# Mutations in an antibody Fv against a phage tail assembly protein

The target is a phage tail assembly protein from Actinomycetes, possibly a single domain of it.

Target sequence: MATSKKTHKDHLPADGENLVIETAAGDVSIPRFKPKAGLIRKNRHLSEMDLMFTMLEHFADDEALSVIDELGPEDLADFFKQWQELSGANLGE

Starting Fv, numbered sequentially along each chain: VH: EVQLQQSGAELVKPGASVKLSCTASGFTSTFYIMHWVKQRPEQGLEWIGRIIPIVNDTKYDPKFQGKATITADTSSNSAYLQLSSLTSEDTAVYYCSRFELFYLVEYWGQGTLVTVSA VL: DIQMTQSPSSLSASLGGKVTITCKASQDIGKHIAWYQHKPGKGPRLLIHYLAMRQPGIPSRFSGSGSGRDYSFSISNLEPEDIATYYCLQKKGVNTFGGGTKLEIK

Folding the sequences together gives this model.
Amino acid sequence: MATSKKTHKDHLPADGENLVIETAAGDVSIPRFKPKAGLIRKNRHLSEMDLMFTMLEHFADDEALSVIDELGPEDLADFFKQWQELSGANLGE
Amino acid sequence: EVQLQQSGAELVKPGASVKLSCTASGFTSTFYIMHWVKQRPEQGLEWIGRIIPIVNDTKYDPKFQGKATITADTSSNSAYLQLSSLTSEDTAVYYCSRFELFYLVEYWGQGTLVTVSA
Amino acid sequence: DIQMTQSPSSLSASLGGKVTITCKASQDIGKHIAWYQHKPGKGPRLLIHYLAMRQPGIPSRFSGSGSGRDYSFSISNLEPEDIATYYCLQKKGVNTFGGGTKLEIK
Repeated sequence: MATSKKTHKDHLPADGENLVIETAAGDVSIPRFKPKAGLIRKNRHLSEMDLMFTMLEHFADDEALSVIDELGPEDLADFFKQWQELSGANLGE
Repeated sequence: EVQLQQSGAELVKPGASVKLSCTASGFTSTFYIMHWVKQRPEQGLEWIGRIIPIVNDTKYDPKFQGKATITADTSSNSAYLQLSSLTSEDTAVYYCSRFELFYLVEYWGQGTLVTVSA
Repeated sequence: DIQMTQSPSSLSASLGGKVTITCKASQDIGKHIAWYQHKPGKGPRLLIHYLAMRQPGIPSRFSGSGSGRDYSFSISNLEPEDIATYYCLQKKGVNTFGGGTKLEIK
């Protein structure tokens, strides 16, 4: 089984490559969180968190979702925080 | 430092309209939701409605349909609440809030007092 | 419209103690509930959303739980700064607040 290298703020992967986020239930490989307005528009009737989960499902594959589904509330909040922080960081800043 | 700055207190007559503003500074995200909340003296909080500015979509509590109109101007980082046909029941503090969809964090303005008096 | 019935309307407790506030929804709202603190002269403050997800900086002595239509919010190890009015908010449909609970600490 291949091991994934955890993403750090000061060593981000190239654009288009997945982030690797360590969680209590294992590592999650997921693209940067960069939704387009159309995704939000099509789902505008959803609650804030259902909108966020819809966006998660747009970016995450089944392996990522299987790990995320095992997280308790604090660990899930930590995952979203890391995903969004790493998605906003730029190399060389 | 991020901040939501609301417009100053309003003293208005019954039957008039008022437009309150909520201006954001220090935010860089375009993925946010603006809410408006009413708080009358000795009464609880009431959710008025929200706007998703990037797609200009609004939703209101039915109690405020026809009373409240929420708009946004993304170029000035502002949201607005217009209240029409004012009565004494509209006397309240009005709060704006901003939910950052990207960070799942909520920020609040300081509130604007509207007093409706003949 | 989803109604939120919050209980009690007021309560008094001792420093270091624990209080529990409940909200009952008129229909199943799943995890779409939030809890707010409101002090006079300040804007409301979100403490917990999505059932049990705390906002940054909110200590673990604040907790939320429940399912279906029945929800609880607890504050343990009460401190003087916890004197406030607390509200639930359902976010499943058009958002609606509960009636609020005034907390006094004696």

Every structure and binding effect described here comes from computation rather than experiment.

## Step 1: heavy-chain Y103H

The model suggests that heavy-chain Y103H leaves affinity about where it was. In CDR-H3, the tyrosine's backbone hydrogen bond to target Q84 gives way to histidine packing against the same residue, apparently an even trade. The starting design remains the reference, the best design so far.

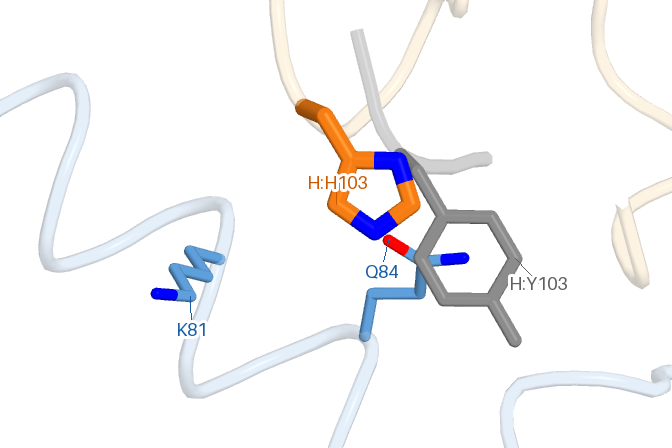
Heavy-chain Y103H near target K81 and Q84, with the old side chain gray, the new one orange and target residues blue. Each close-up shows one of several predicted models, with close polar atoms joined by dashes; a bond that most other predictions lack is treated as absent in the text.

## Step 2: light-chain A52F

When light-chain A52F is modeled, the complex is essentially unaffected. Both side chains rest against target P73 from CDR-L2, and the larger ring finds no additional partner. The reference stands.

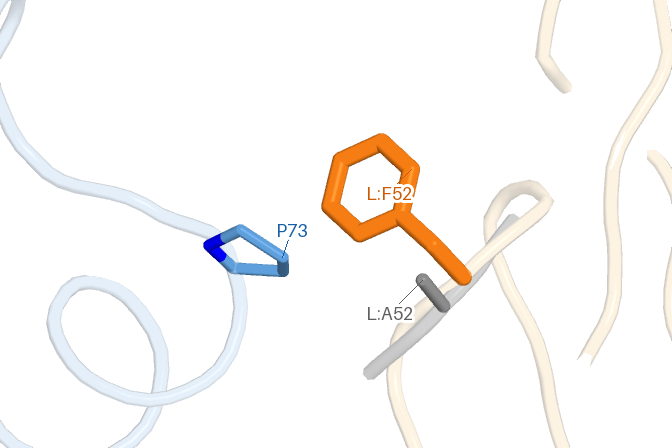
Light-chain A52F beside target P73.

## Step 3: light-chain H32K

With light-chain H32K, predicted affinity roughly matches the reference. The CDR-L1 histidine hydrogen-bonds to target S47 and D50, whereas lysine lies against S47 and forms a salt bridge with D50. The charge pair may only compensate for the lost hydrogen bonds, and histidine stays.

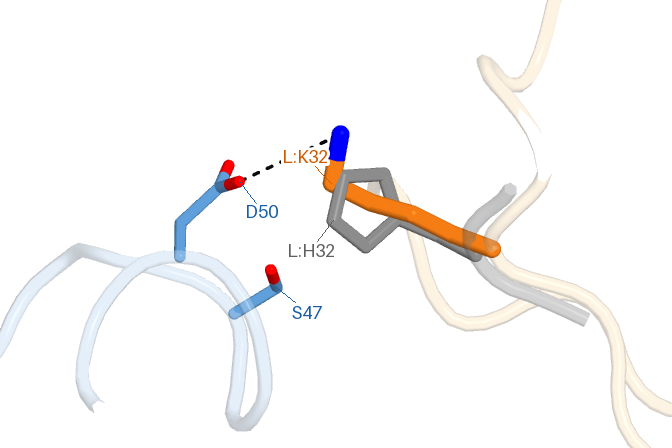
Light-chain H32K with target S47 and D50.

## Step 4: heavy-chain F99H

In the model, heavy-chain F99H looks like neither a better nor a worse binder than the reference. Histidine preserves this CDR-H3 position's packing against target E48 and adds a hydrogen bond, perhaps offset by the cost of removing water from a polar ring. The mutation is dropped.

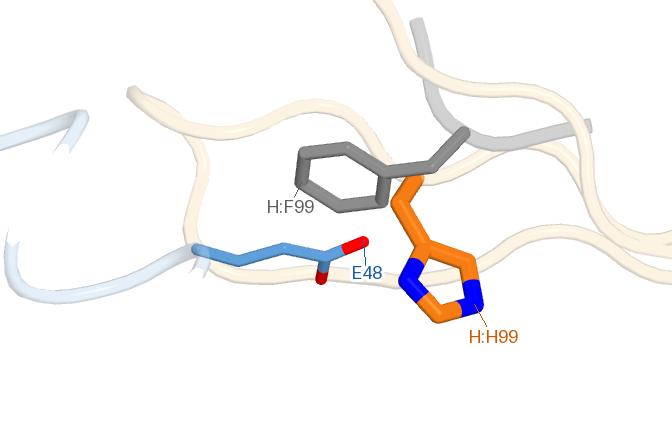
Heavy-chain F99H beside target E48.

## Step 5: heavy-chain F99I and F102L

Heavy-chain F99I with F102L is likely a wash. Isoleucine only grazes target E48. Leucine keeps target F33 and Q84 and adds F80 and W83, but loses S87 and the backbone hydrogen bond to Q84. These changes may cancel, and neither mutation is kept.

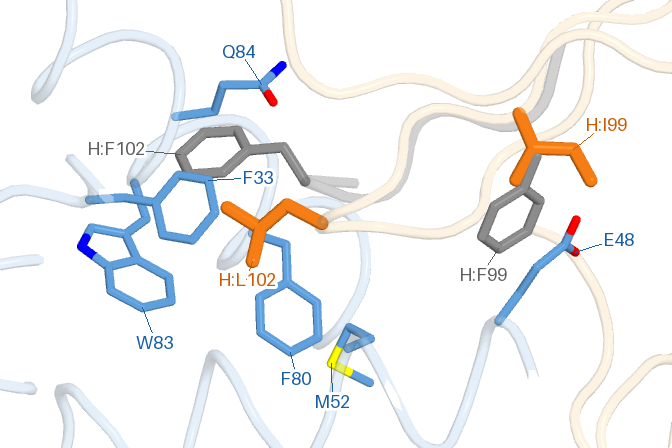
Heavy-chain F99I and F102L near target F33, E48, F80, W83 and Q84, with the old binder superposed on the new pose.

## Step 6: heavy-chain F102M and light-chain K92Y

The computed interface for heavy-chain F102M with light-chain K92Y is likely better than that of the reference. Methionine retains target F33 and Q84 and reaches M52 and W83, giving up S87 and the hydrogen bond to Q84. Its flexible chain may suit this largely hydrophobic patch.

In CDR-L3, tyrosine brushes target S47, where lysine has no stable contact. Neither mutation is tested alone, so the credit cannot be divided. Both enter the new reference.

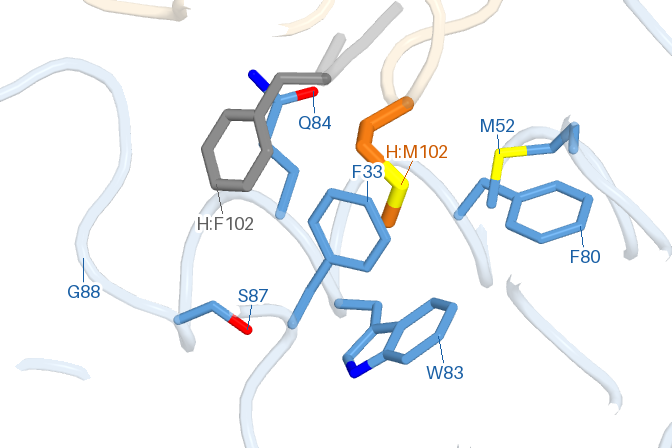
Heavy-chain F102M among target F33, M52, F80, W83, Q84 and S87.

## Step 7: heavy-chain E100T and L101I

The model suggests that heavy-chain E100T with L101I lowers affinity. Neither residue at heavy-chain position 100 holds a target contact. Leucine touches target E48, L51, M52 and M55, while isoleucine keeps only L51 and M52, and heavy-chain E106 now lies near target E48. Reduced packing and charge repulsion could both contribute. The pair is discarded.

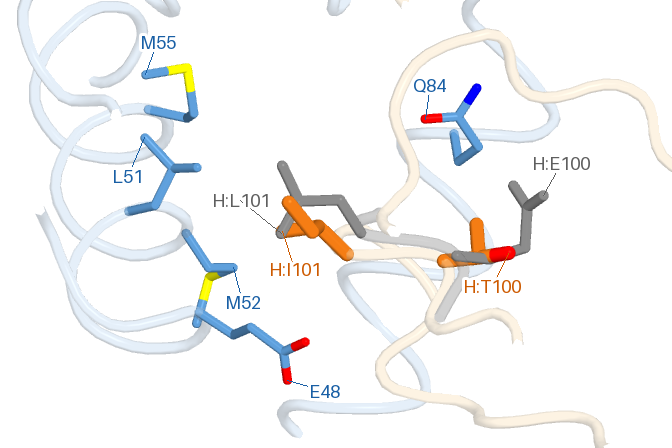
Heavy-chain E100T and L101I with target E48, L51, M52, M55 and Q84.

## Step 8: heavy-chain E100D and Y103E

Modeling heavy-chain E100D with Y103E leaves the complex about as stable as before. The tyrosine lies along target K81, Q84 and E85, with a backbone hydrogen bond to Q84, whereas both new acids merely skim Q84. The contacts do not explain why this loss is tolerated. The reference is unchanged.

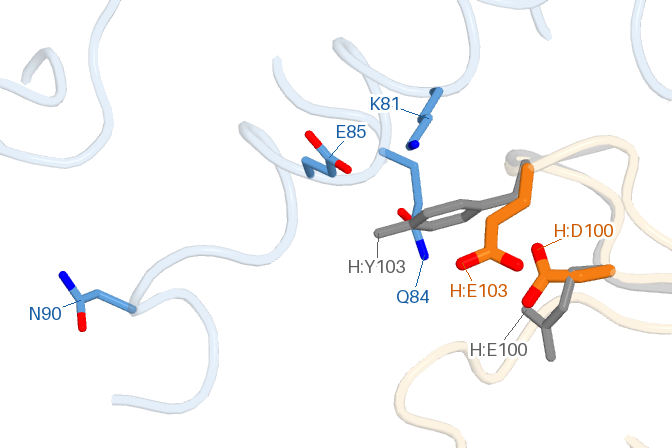
Heavy-chain E100D and Y103E near target K81, Q84, E85 and N90.

## Step 9: heavy-chain L104Q

With heavy-chain L104Q, predicted affinity increases relative to the reference. Leucine contacts target M49 and F80, and glutamine keeps both while adding A77. Its longer reach plausibly improves the fit of CDR-H3 against these helical residues, although no hydrogen bond to the target appears. The mutation is carried forward.

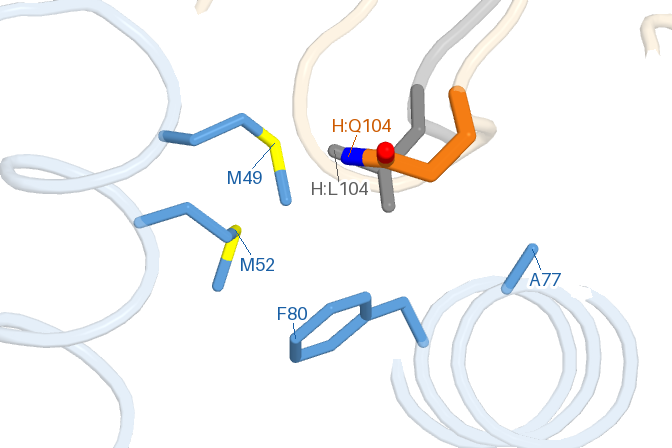
Heavy-chain L104Q with target M49, M52, A77 and F80.

## Step 10: heavy-chain M34W and M102F

The variant with heavy-chain M34W and M102F looks like a far worse binder than the reference in the model. Phenylalanine keeps the methionine's partners and adds target F80, while heavy-chain position 34 has no lasting target contact before or after, so these contacts do not explain the drop.

Tryptophan may crowd the domain core beneath CDR-H1, but the pair also reverses part of step 6 and brings heavy-chain E106 near target E48. Both mutations are rejected.

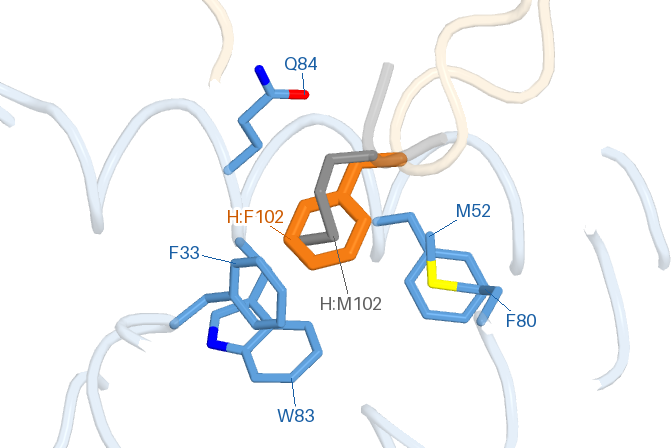
Heavy-chain M102F among target F33, M52, F80, W83 and Q84.

## Step 11: heavy-chain I52L

Heavy-chain I52L is likely an improvement. The CDR-H2 isoleucine only grazes target I40 and R44, whereas leucine settles against R44. Heavy-chain F31 also gains target M52 and M55, and heavy-chain K59 adds packing against target H45. Moving the side chain's branch point outward may seat the neighboring loops better. This variant becomes the reference.

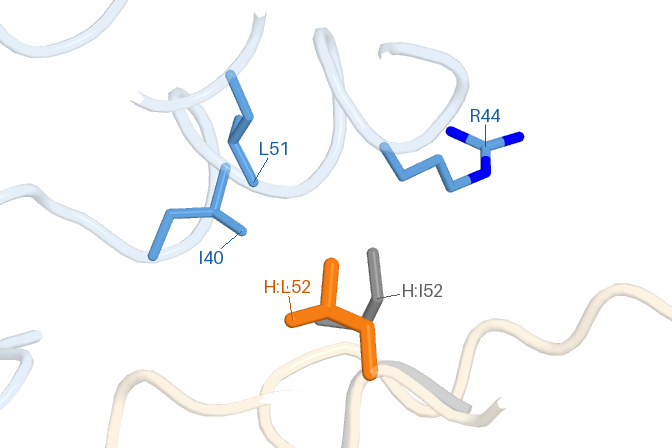
Heavy-chain I52L near target I40, R44 and L51.

## Step 12: heavy-chain F31Y

The computed interface for heavy-chain F31Y is likely worse than that of the reference. The CDR-H1 phenylalanine nests among target F33, I40, L51, M52 and M55. Tyrosine hydrogen-bonds to the backbone of target P35 but loses L51, M52 and M55. Satisfying the hydroxyl seems to draw the ring away from more valuable hydrophobic packing, and phenylalanine stays.

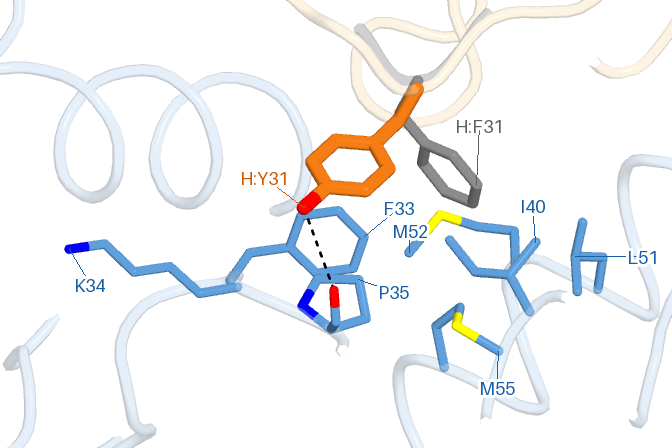
Heavy-chain F31Y with target F33, P35, I40, L51, M52 and M55.

## Step 13: heavy-chain I33P and light-chain Y92W

The model suggests that heavy-chain I33P with light-chain Y92W leaves affinity far lower. In the reference, the isoleucine rests against target E48 and the tyrosine brushes target S47. The variant cannot be placed reliably, so its contacts are unknown. Proline may distort CDR-H1, or tryptophan may be too bulky. Neither is retained.

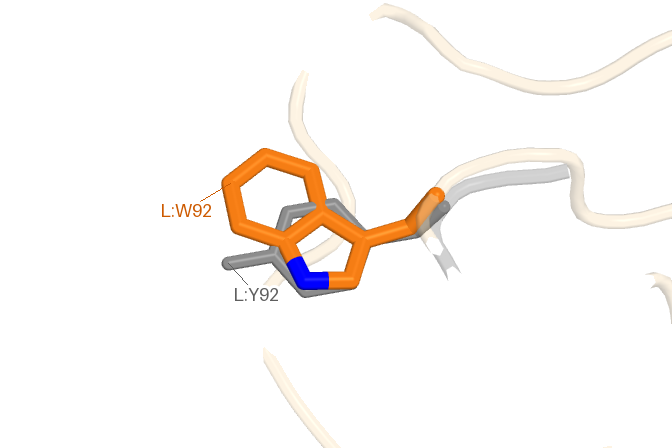
Light-chain Y92W superposed on the earlier design's pose, with no target residue near enough to draw.

## Step 14: light-chain Y50F

When light-chain Y50F is modeled, the stability of the complex hardly changes. Either ring in CDR-L2 contacts target M49 and F53, suggesting that the hydroxyl contributes little. The reference keeps tyrosine.

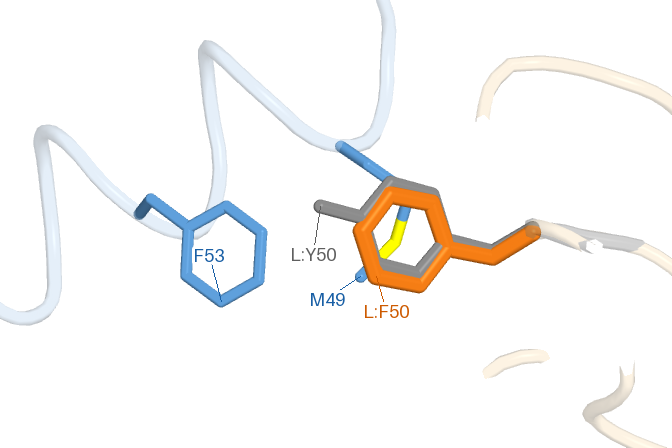
Light-chain Y50F beside target M49 and F53.

## Step 15: heavy-chain T30L

With heavy-chain T30L, predicted affinity stays about level with the reference. Threonine makes glancing contact with target L91 and leucine finds no consistent partner, so this CDR-H1 position appears peripheral. Threonine remains.

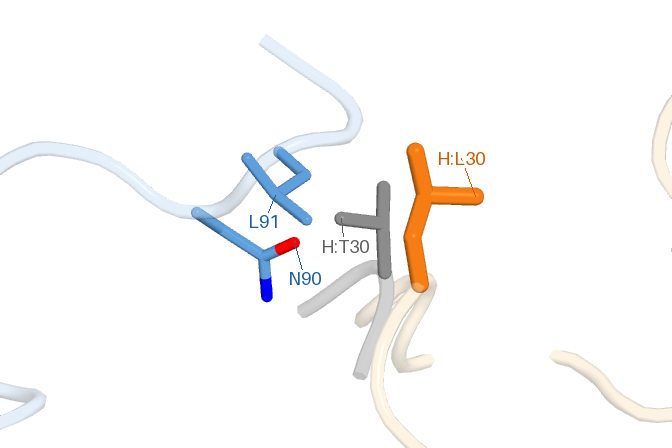
Heavy-chain T30L near target N90 and L91.

## Step 16: light-chain Y92R

The light-chain Y92R variant is predicted to bind neither better nor worse than the reference and is not adopted. Both side chains only skim target S47. This tolerance hints, without proving it, that the gain in step 6 owes more to heavy-chain F102M.

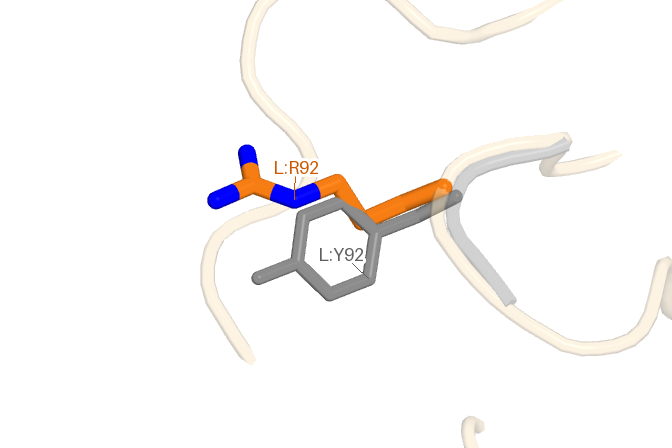
Light-chain Y92R, with no target residue close enough to show.

## Final design

The best design carries heavy-chain I52L, F102M and L104Q and light-chain K92Y. It is predicted to bind far better than the start, and its interface is modeled with confidence.

Final sequence: VH: EVQLQQSGAELVKPGASVKLSCTASGFTSTFYIMHWVKQRPEQGLEWIGRILPIVNDTKYDPKFQGKATITADTSSNSAYLQLSSLTSEDTAVYYCSRFELMYQVEYWGQGTLVTVSA VL: DIQMTQSPSSLSASLGGKVTITCKASQDIGKHIAWYQHKPGKGPRLLIHYLAMRQPGIPSRFSGSGSGRDYSFSISNLEPEDIATYYCLQKYGVNTFGGGTKLEIK

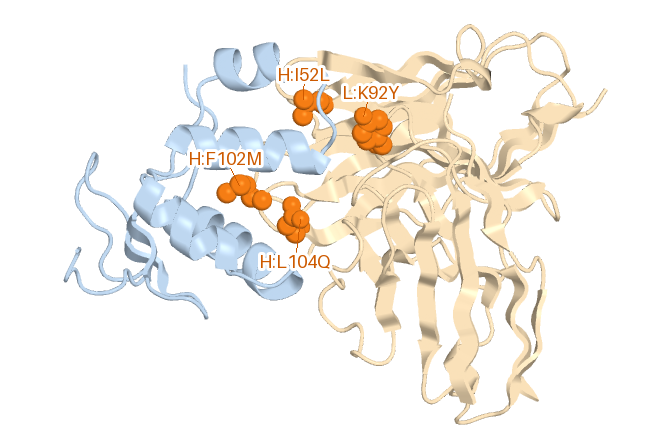
The final complex, with the target pale blue, the binder pale orange and side chains that differ from the start as orange spheres.

## What the target wants from a binder

The predictions favor well-fitted nonpolar side chains on the target's hydrophobic surface. Heavy-chain F31 covers target F33, I40, L51, M52 and M55, and heavy-chain M102, adopted as part of a pair, meets target F33, M52 and W83. Shape appears to matter as well: glutamine is preferred to leucine at heavy-chain 104, beside target A77 and F80, and leucine to isoleucine at heavy-chain 52, beside target R44. At light-chain 50, either tested ring serves against target M49 and F53.

The favored design also retains polar contacts that no mutation tests directly. Light-chain K91 and heavy-chain H35 engage target E48, heavy-chain D57 pairs with target R44, and light-chain R54 pairs with target E74. Heavy-chain positions 30, 99 and 103 and light-chain positions 32 and 52 accept the tested replacements without benefit.

The predictions disfavor a hydroxyl on heavy-chain F31, even though it adds a hydrogen bond. They also argue against proline at heavy-chain 33, tryptophan at heavy-chain 34 and isoleucine at heavy-chain 101, though each is tested only alongside another mutation.